The target is a bacterial BrnT family toxin.

Target sequence: MRIKDFIWHDDTVTHIQKEHGVEPEEVEEVFTQRYLLIKAKYGRYNAMGYTINGRLLSVVFEYKGKGNIEIVTARDMSKKERKYFKKRWGGEV

Starting minibinder sequence: SLSELITKLLAKQIHKLQAARKAGASKEKIAKIEKYVSFYKQGLKDALGPEALAAIVKDILSQ

Folding the sequences together gives this model.
């Protein structure tokens, strides 16, 4: 999957800022670096990766075609997600 | 390519910076946007070299 741009709805931006302390720019950082991608339910995807400052984010998005992704939500990785991420990140060849 | 994504993100941050300056945004807000501009510029410089970066920035500023 090739990412070219982001679709941000205002209510999503407000939600991740207020509920998770995540800025949209932090989400965008994840996609400029190596990240792990998991197909989620209902045509959604979970990207897991680092911000510039080393924050571990879990990003849920929908692919809207032509390299455009619509961000659904973003937050710090859960304990289970960090365990999975570190296993795949360090153990992959 | 990753360079295309970073170019789009750089353009977004440059335009955001221009709008924030015009609106009289706080020094803190402006400084945050300037850090993103610098970060994405460095990413393009690393990927494409300084001459290509300069051309991209000139093109963005002409938009």

All structures and binding outcomes described here come from a structure prediction model, not from measurement.

What does Phe39→Tyr do to the starting binder, where this second-helix residue rests against target Ile52?

Prediction: The mutant is predicted to bind more tightly and becomes the template, the design on which mutations are made and against which they are judged. Tyr39 still meets Ile52, while binder Ile6 loses its packing with target Thr32 and binder Lys8 its salt bridge and packing with target Asp5. These contacts do not explain the gain.

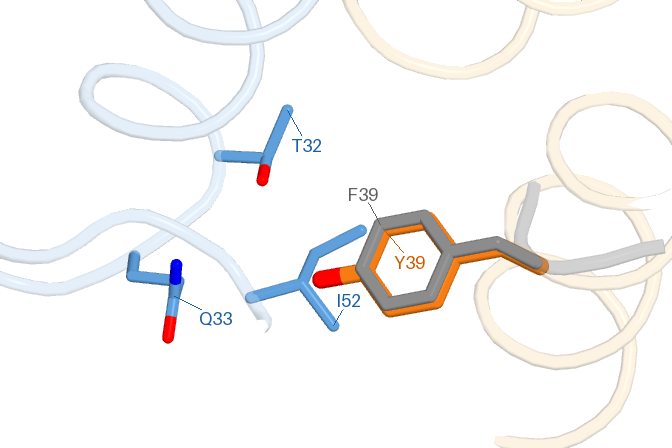
Phe39→Tyr, with the old side chain in gray, the new one in orange, and target Thr32, Gln33 and Ile52 in blue. Dashes in these pictures mark polar contacts in a single prediction; the text follows the consensus of the predictions, so the two can differ.

How does the binder respond to Ala47→Ser, at a second-helix position with no lasting target contact?

Prediction: Predicted binding is about the same, and the template stays. Serine does not engage the target either, so its hydroxyl probably has little to offer.

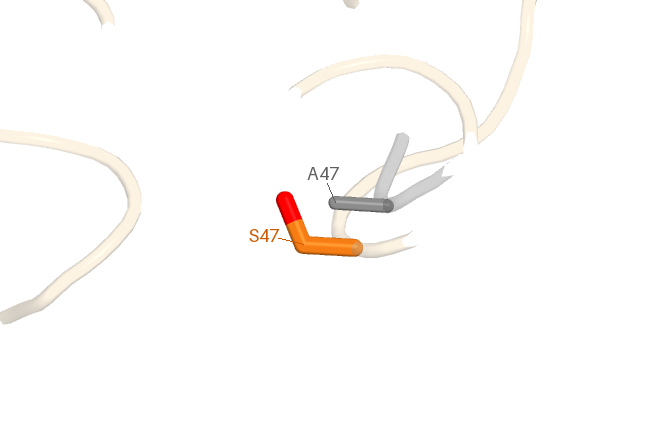
Ala47→Ser, with no target residue near enough to draw.

Binder Tyr36, in the second helix, lies against target Glu25 and Glu29 and hydrogen-bonds to Glu29. What follows from Tyr36→His?

Prediction: This is a far poorer predicted binder and is set aside. His36 keeps the hydrogen bond and the Glu25 contact but no longer packs against Glu29, while binder Ile6 regains target Thr32. The hydrogen bond alone seems insufficient, and the larger tyrosine ring may cover the glutamate side chains better.

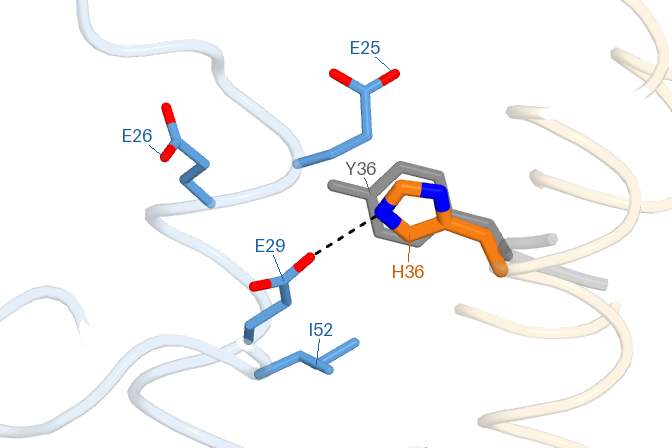
Tyr36→His beside target Glu25, Glu26, Glu29 and Ile52.

Binder Leu5, in the first helix, nestles among target Ile3, Lys4, Phe6 and Phe31. What happens with Leu5→Gly?

Prediction: Predicted binding hardly changes, and the template keeps leucine. The binder settles into a different position, with Gly5 only grazing target Thr32. Binder Leu2, Ile6 and Leu9 pick up target Gln33, Ile52 and Glu29 respectively, while Leu9 leaves target Phe6 and binder Tyr36 leaves Glu29. The new contacts may compensate for those given up.

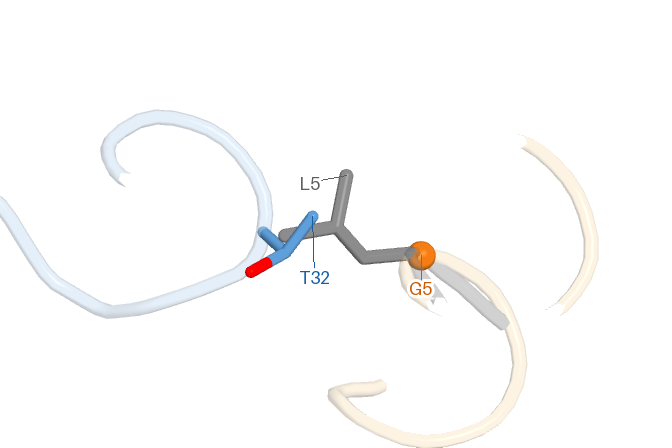
Leu5→Gly near target Thr32, with the old binder overlaid on the new pose.

Binder Lys8 only brushes target Lys4 and Asp5, and binder Ser3 and Gly43 have no consistent partner. What comes of Ser3→Asn/Lys8→Asn/Gly43→Met?

Prediction: Predicted binding is stronger, and all three mutations enter the template. Asn8 hydrogen-bonds to the backbone of target Lys4 and lies against Asp5, Met43 reaches target Thr32, and Asn3 remains unengaged. Binder Glu4 also comes against target Lys4. The backbone bond and the added nonpolar contact are both plausible contributors, but their effects cannot be separated.

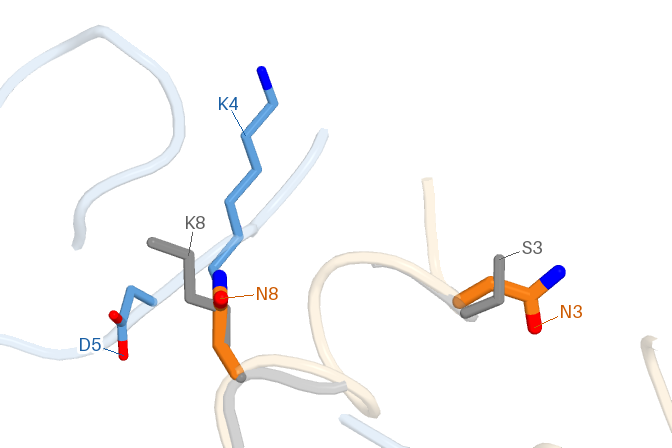
Lys8→Asn and Ser3→Asn, shown with target Lys4 and Asp5.

What is the effect of Ala31→Gly, at a second-helix site that makes no regular contact with the target?

Prediction: The mutant is predicted to bind about as tightly as the template, which is retained. Gly31 makes no contact either. Glycine tends to loosen helices, but no cost is apparent here.

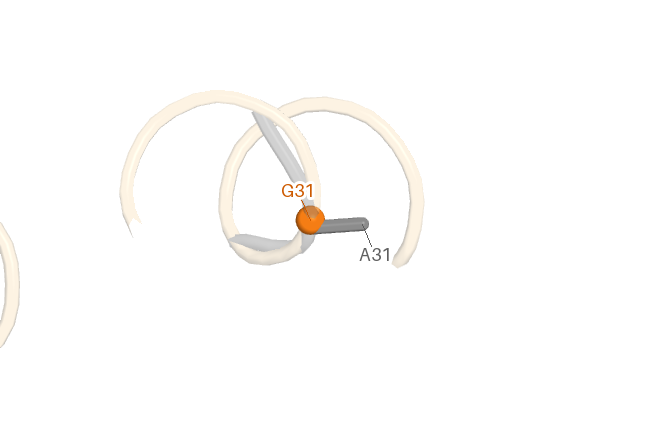
Ala31→Gly, with no target residue within drawing range.

Binder Lys41, in the second helix, has no stable partner on the target. How does Lys41→Ser fare?

Prediction: Predicted binding is essentially unchanged, so lysine stays. Ser41 also finds no partner, which suggests that a positive charge here matters little to the interface.

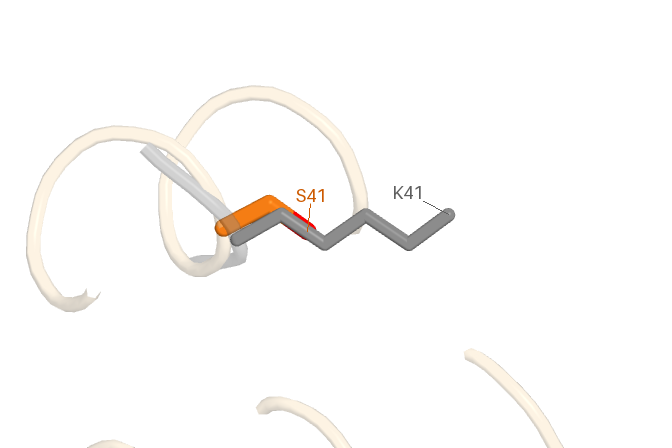
Lys41→Ser, with no target residue close enough to show.

Binder Lys12, in the first helix, forms salt bridges with target Asp5 and Glu28, and binder Tyr36 engages target Glu25 and Glu29. What does Lys12→Arg/Tyr36→Asn do?

Prediction: The mutant is predicted to bind much more weakly and is dropped. Arg12 pairs only with Glu28, and Asn36 scarcely reaches Glu25. Binder Tyr40 takes over the packing and hydrogen bond with Glu29, and binder Leu9 meets Glu25, but binder Glu4 and Asn8 both let go of target Lys4. Shrinking residue 36 is a likely cause, given the histidine result, though arginine may contribute.

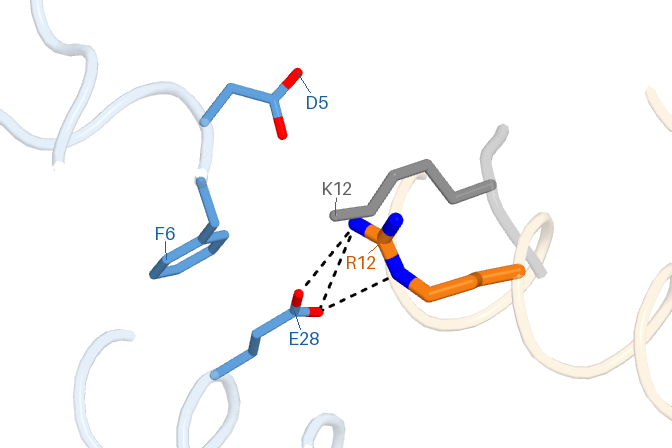
Lys12→Arg beside target Asp5, Phe6 and Glu28.

Neither Ile33 nor Ala47 in the binder's second helix stays in contact with the target. What results from Ile33→Ala/Ala47→Ser?

Prediction: This is a better predicted binder, and it becomes the template. Neither new residue engages the target, but binder Lys32 now forms salt bridges with target Glu23 and Glu25 and lies along Glu25. Since Ala47→Ser alone was neutral on an earlier template, Ile33→Ala is the likelier cause. A smaller neighbor may let Lys32 settle toward the acidic patch.

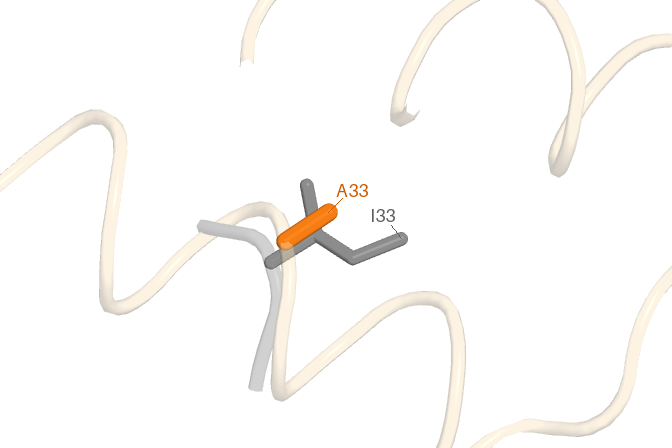
Ile33→Ala, with no target residue near enough to appear.

Binder Leu2 leans on target Thr32, binder Gln13 skims target Glu25, and binder Tyr36 covers target Glu25 and Glu29. What happens with Leu2→Asn/Gln13→Asp/Tyr36→Arg?

Prediction: Predicted binding is weaker, and the template stands. Asn2 hydrogen-bonds to the backbone of target Phe31, Asp13 stays at the edge of Glu25, and Arg36 lies against both glutamates without the hydrogen bond. Binder Lys35 gains a hydrogen bond to target Asn53 and binder Tyr40 meets target Thr32 and Ile52, but binder Lys32 loses both salt bridges. The lost bonds, or an aspartate facing an acidic surface, could be responsible.

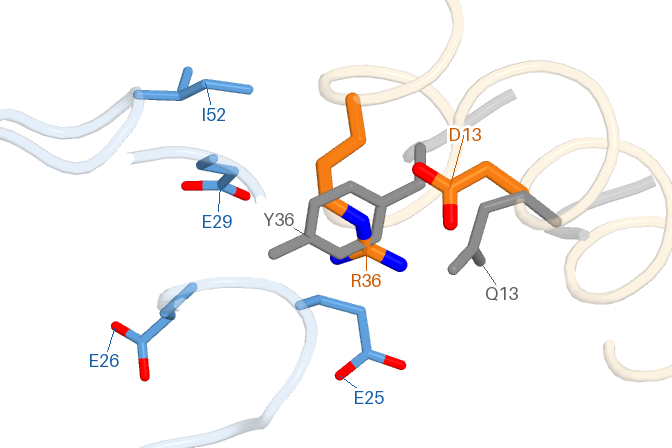
Tyr36→Arg and Gln13→Asp with target Glu25, Glu26, Glu29 and Ile52.

Binder Ser1 and Gln13 lightly contact target Arg2 and Glu25 respectively, while binder Lys12 pairs with target Glu28. How does Ser1→Thr/Lys12→Arg/Gln13→Leu compare?

Prediction: It is a much poorer predicted binder and is not kept. Thr1 grazes target Ile3, Leu13 has no regular partner, and Arg12 bridges target Asp5 as well as Glu28. Binder Tyr40 gains target Thr32, but binder Lys32 again parts from target Glu23 and Glu25. That loss may outweigh the added salt bridge, although it cannot be traced to one mutation.

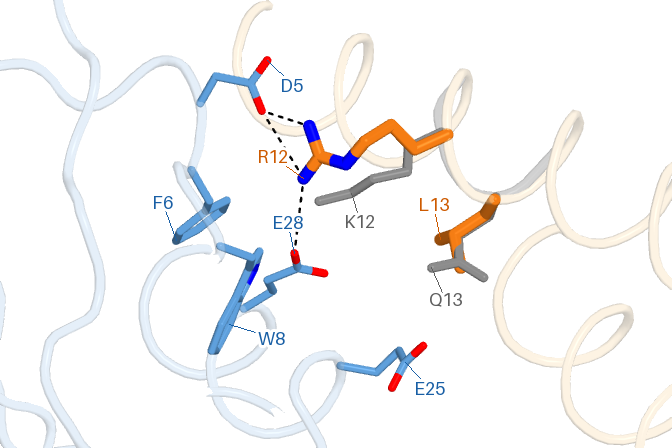
Lys12→Arg and Gln13→Leu with target Asp5, Phe6, Trp8, Glu25 and Glu28.

Binder Leu9, in the first helix, sits against target Phe6 and Glu28. What is the effect of Leu9→Met?

Prediction: The mutant is predicted to bind more weakly, so leucine remains. Met9 touches the same residues and binder Lys12 adds a salt bridge to target Asp5, so the contacts offer no clear explanation. The more flexible methionine may simply fit less snugly.

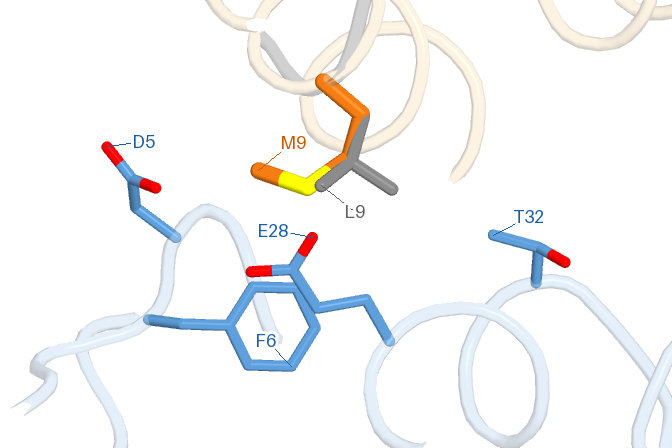
Leu9→Met among target Asp5, Phe6, Glu28 and Thr32.

With binder Leu2 against target Thr32 and binder Lys12 paired with target Glu28, what does Leu2→Ala/Lys12→Gln do?

Prediction: Predicted binding stays roughly level, and the template is unchanged. Ala2 only brushes target Phe31 and Thr32, while Gln12 trades the salt bridge for a hydrogen bond to target Asp5. Neither original contact appears essential, though the new bond may offset a loss.

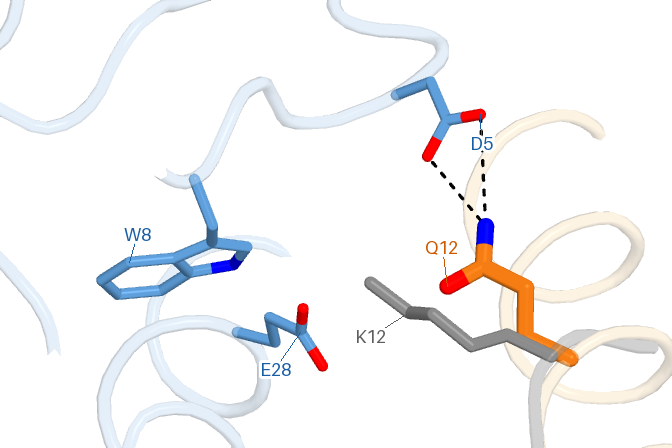
Lys12→Gln beside target Asp5, Trp8 and Glu28.

Binder Leu5 sits among target Ile3, Lys4, Phe6 and Phe31, binder Asn8 bonds to the Lys4 backbone, and binder Gln13 skims target Glu25. What follows from Leu5→Ser/Asn8→Gln/Gln13→Leu?

Prediction: Predicted binding is far weaker, and the mutant is discarded. The binder moves, with Ser5 hydrogen-bonding to the backbone of target Thr32, Gln8 disengaged and Leu13 against Glu25. Binder Leu9, Tyr36 and Tyr40 find target Thr32, Glu23 and Glu29 respectively, but binder Leu2 leaves Thr32 and binder Glu4 loses its salt bridge to target Lys4. Since glycine at position 5 was tolerated earlier, the damage may reflect several first-helix contacts going together.

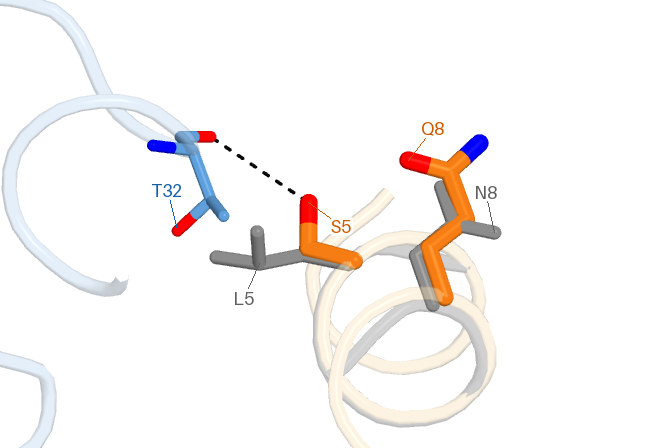
Leu5→Ser and Asn8→Gln near target Thr32, with the old binder overlaid on the new pose.

Binder Ile6, in the first helix, makes only glancing contact with target Thr32. How does Ile6→Asp fare?

Prediction: This is a poorer predicted binder, and isoleucine stays. Asp6 contacts Thr32 just as faintly, while binder Leu5 and Tyr40 now lean on that residue. The contacts do not account for the drop, but placing a charge beside nonpolar packing, on an already acidic target surface, may be costly.

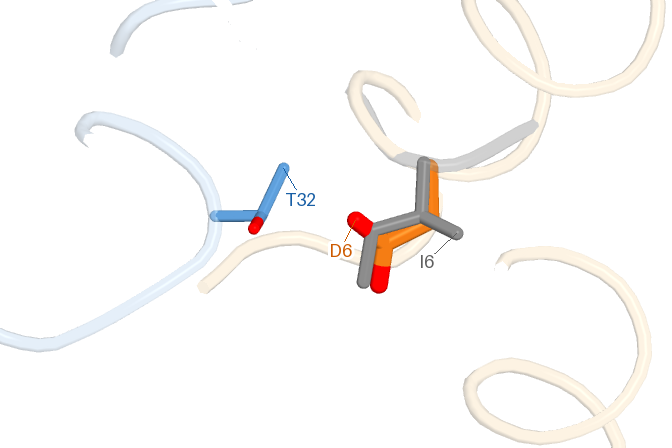
Ile6→Asp next to target Thr32.

Binder Leu2 rests on target Thr32, and binder Lys16, further along the first helix, forms a salt bridge with target Glu25. What comes of Leu2→Ser/Lys16→Asn?

Prediction: The mutant is a comparable predicted binder and does not replace the template. Ser2 just grazes target Phe31, and Asn16 has no lasting contact. The salt bridge may be dispensable because binder Lys32 also pairs with Glu25.

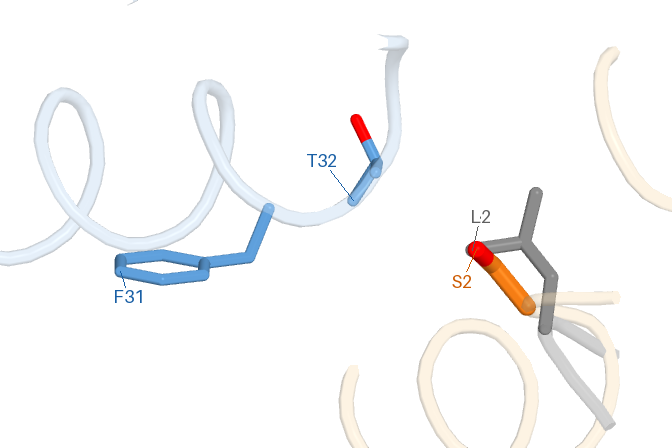
Leu2→Ser near target Phe31 and Thr32.

What happens with Leu5→Ile, at the binder position surrounded by target Ile3, Lys4, Phe6 and Phe31?

Prediction: The mutant is predicted to bind far more weakly and is not adopted. It cannot be placed reliably on the target, so its contacts are unknown. Isoleucine branches next to the backbone and may fit neither leucine's site nor the alternative arrangement that glycine allowed, though this is conjecture.

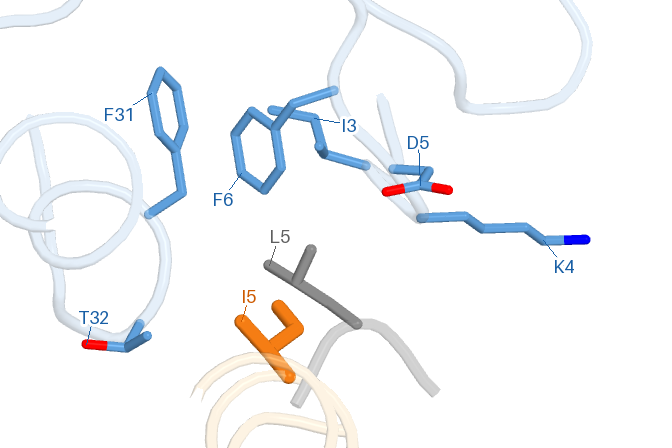
Leu5→Ile with target Ile3, Lys4, Asp5, Phe6, Phe31 and Thr32.

Which design is best overall?

It is the template carrying Ser3→Asn/Lys8→Asn/Ile33→Ala/Phe39→Tyr/Gly43→Met/Ala47→Ser. It is predicted to bind far more tightly than the starting binder, and its interface is modelled with confidence.

Final sequence: SLNELITNLLAKQIHKLQAARKAGASKEKIAKAEKYVSYYKQMLKDSLGPEALAAIVKDILSQ

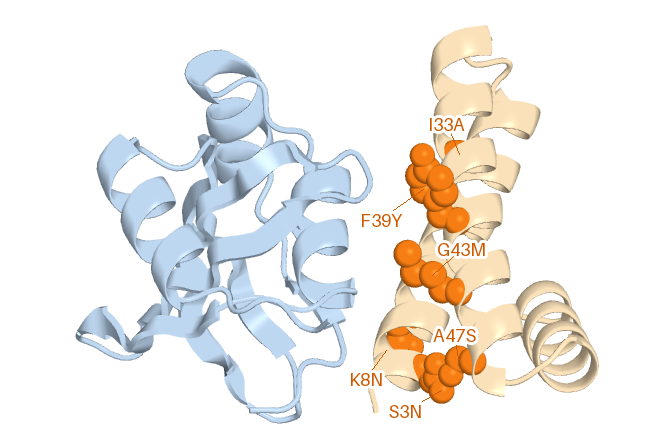
The final complex, with the target in pale blue, the binder in pale orange, and side chains that differ from the start as orange spheres.

What does this target want from a binder?

On the first helix, the predictions favor leucine at position 5, against target Ile3, Lys4, Phe6 and Phe31, and at position 9, against target Phe6 and Glu28. Shape seems to matter more than nonpolar character alone, and glycine at 5 is tolerated with a rearranged interface. Alongside these, the best design holds target Lys4 through a salt bridge from binder Glu4 and a backbone hydrogen bond from binder Asn8.

On the second helix, they favor tyrosine at 36 to cover target Glu25 and Glu29 and hydrogen-bond to the latter, tyrosine at 39 against target Ile52, and lysine at 32 facing target Glu23 and Glu25, probably helped by a small residue at 33. Binder Met43 adds packing with target Thr32 and Ile52, though its benefit, like that of Asn8, is not isolated. Binder positions 2, 16, 31, 41 and 47 tolerate change, and 12 accepts glutamine.

The predictions argue against isoleucine at 5, aspartate at 6, methionine at 9 and replacing Tyr36. Arginine at 12 and leucine at 13 also call for caution, since they appear only in much poorer predicted binders, although always alongside other mutations.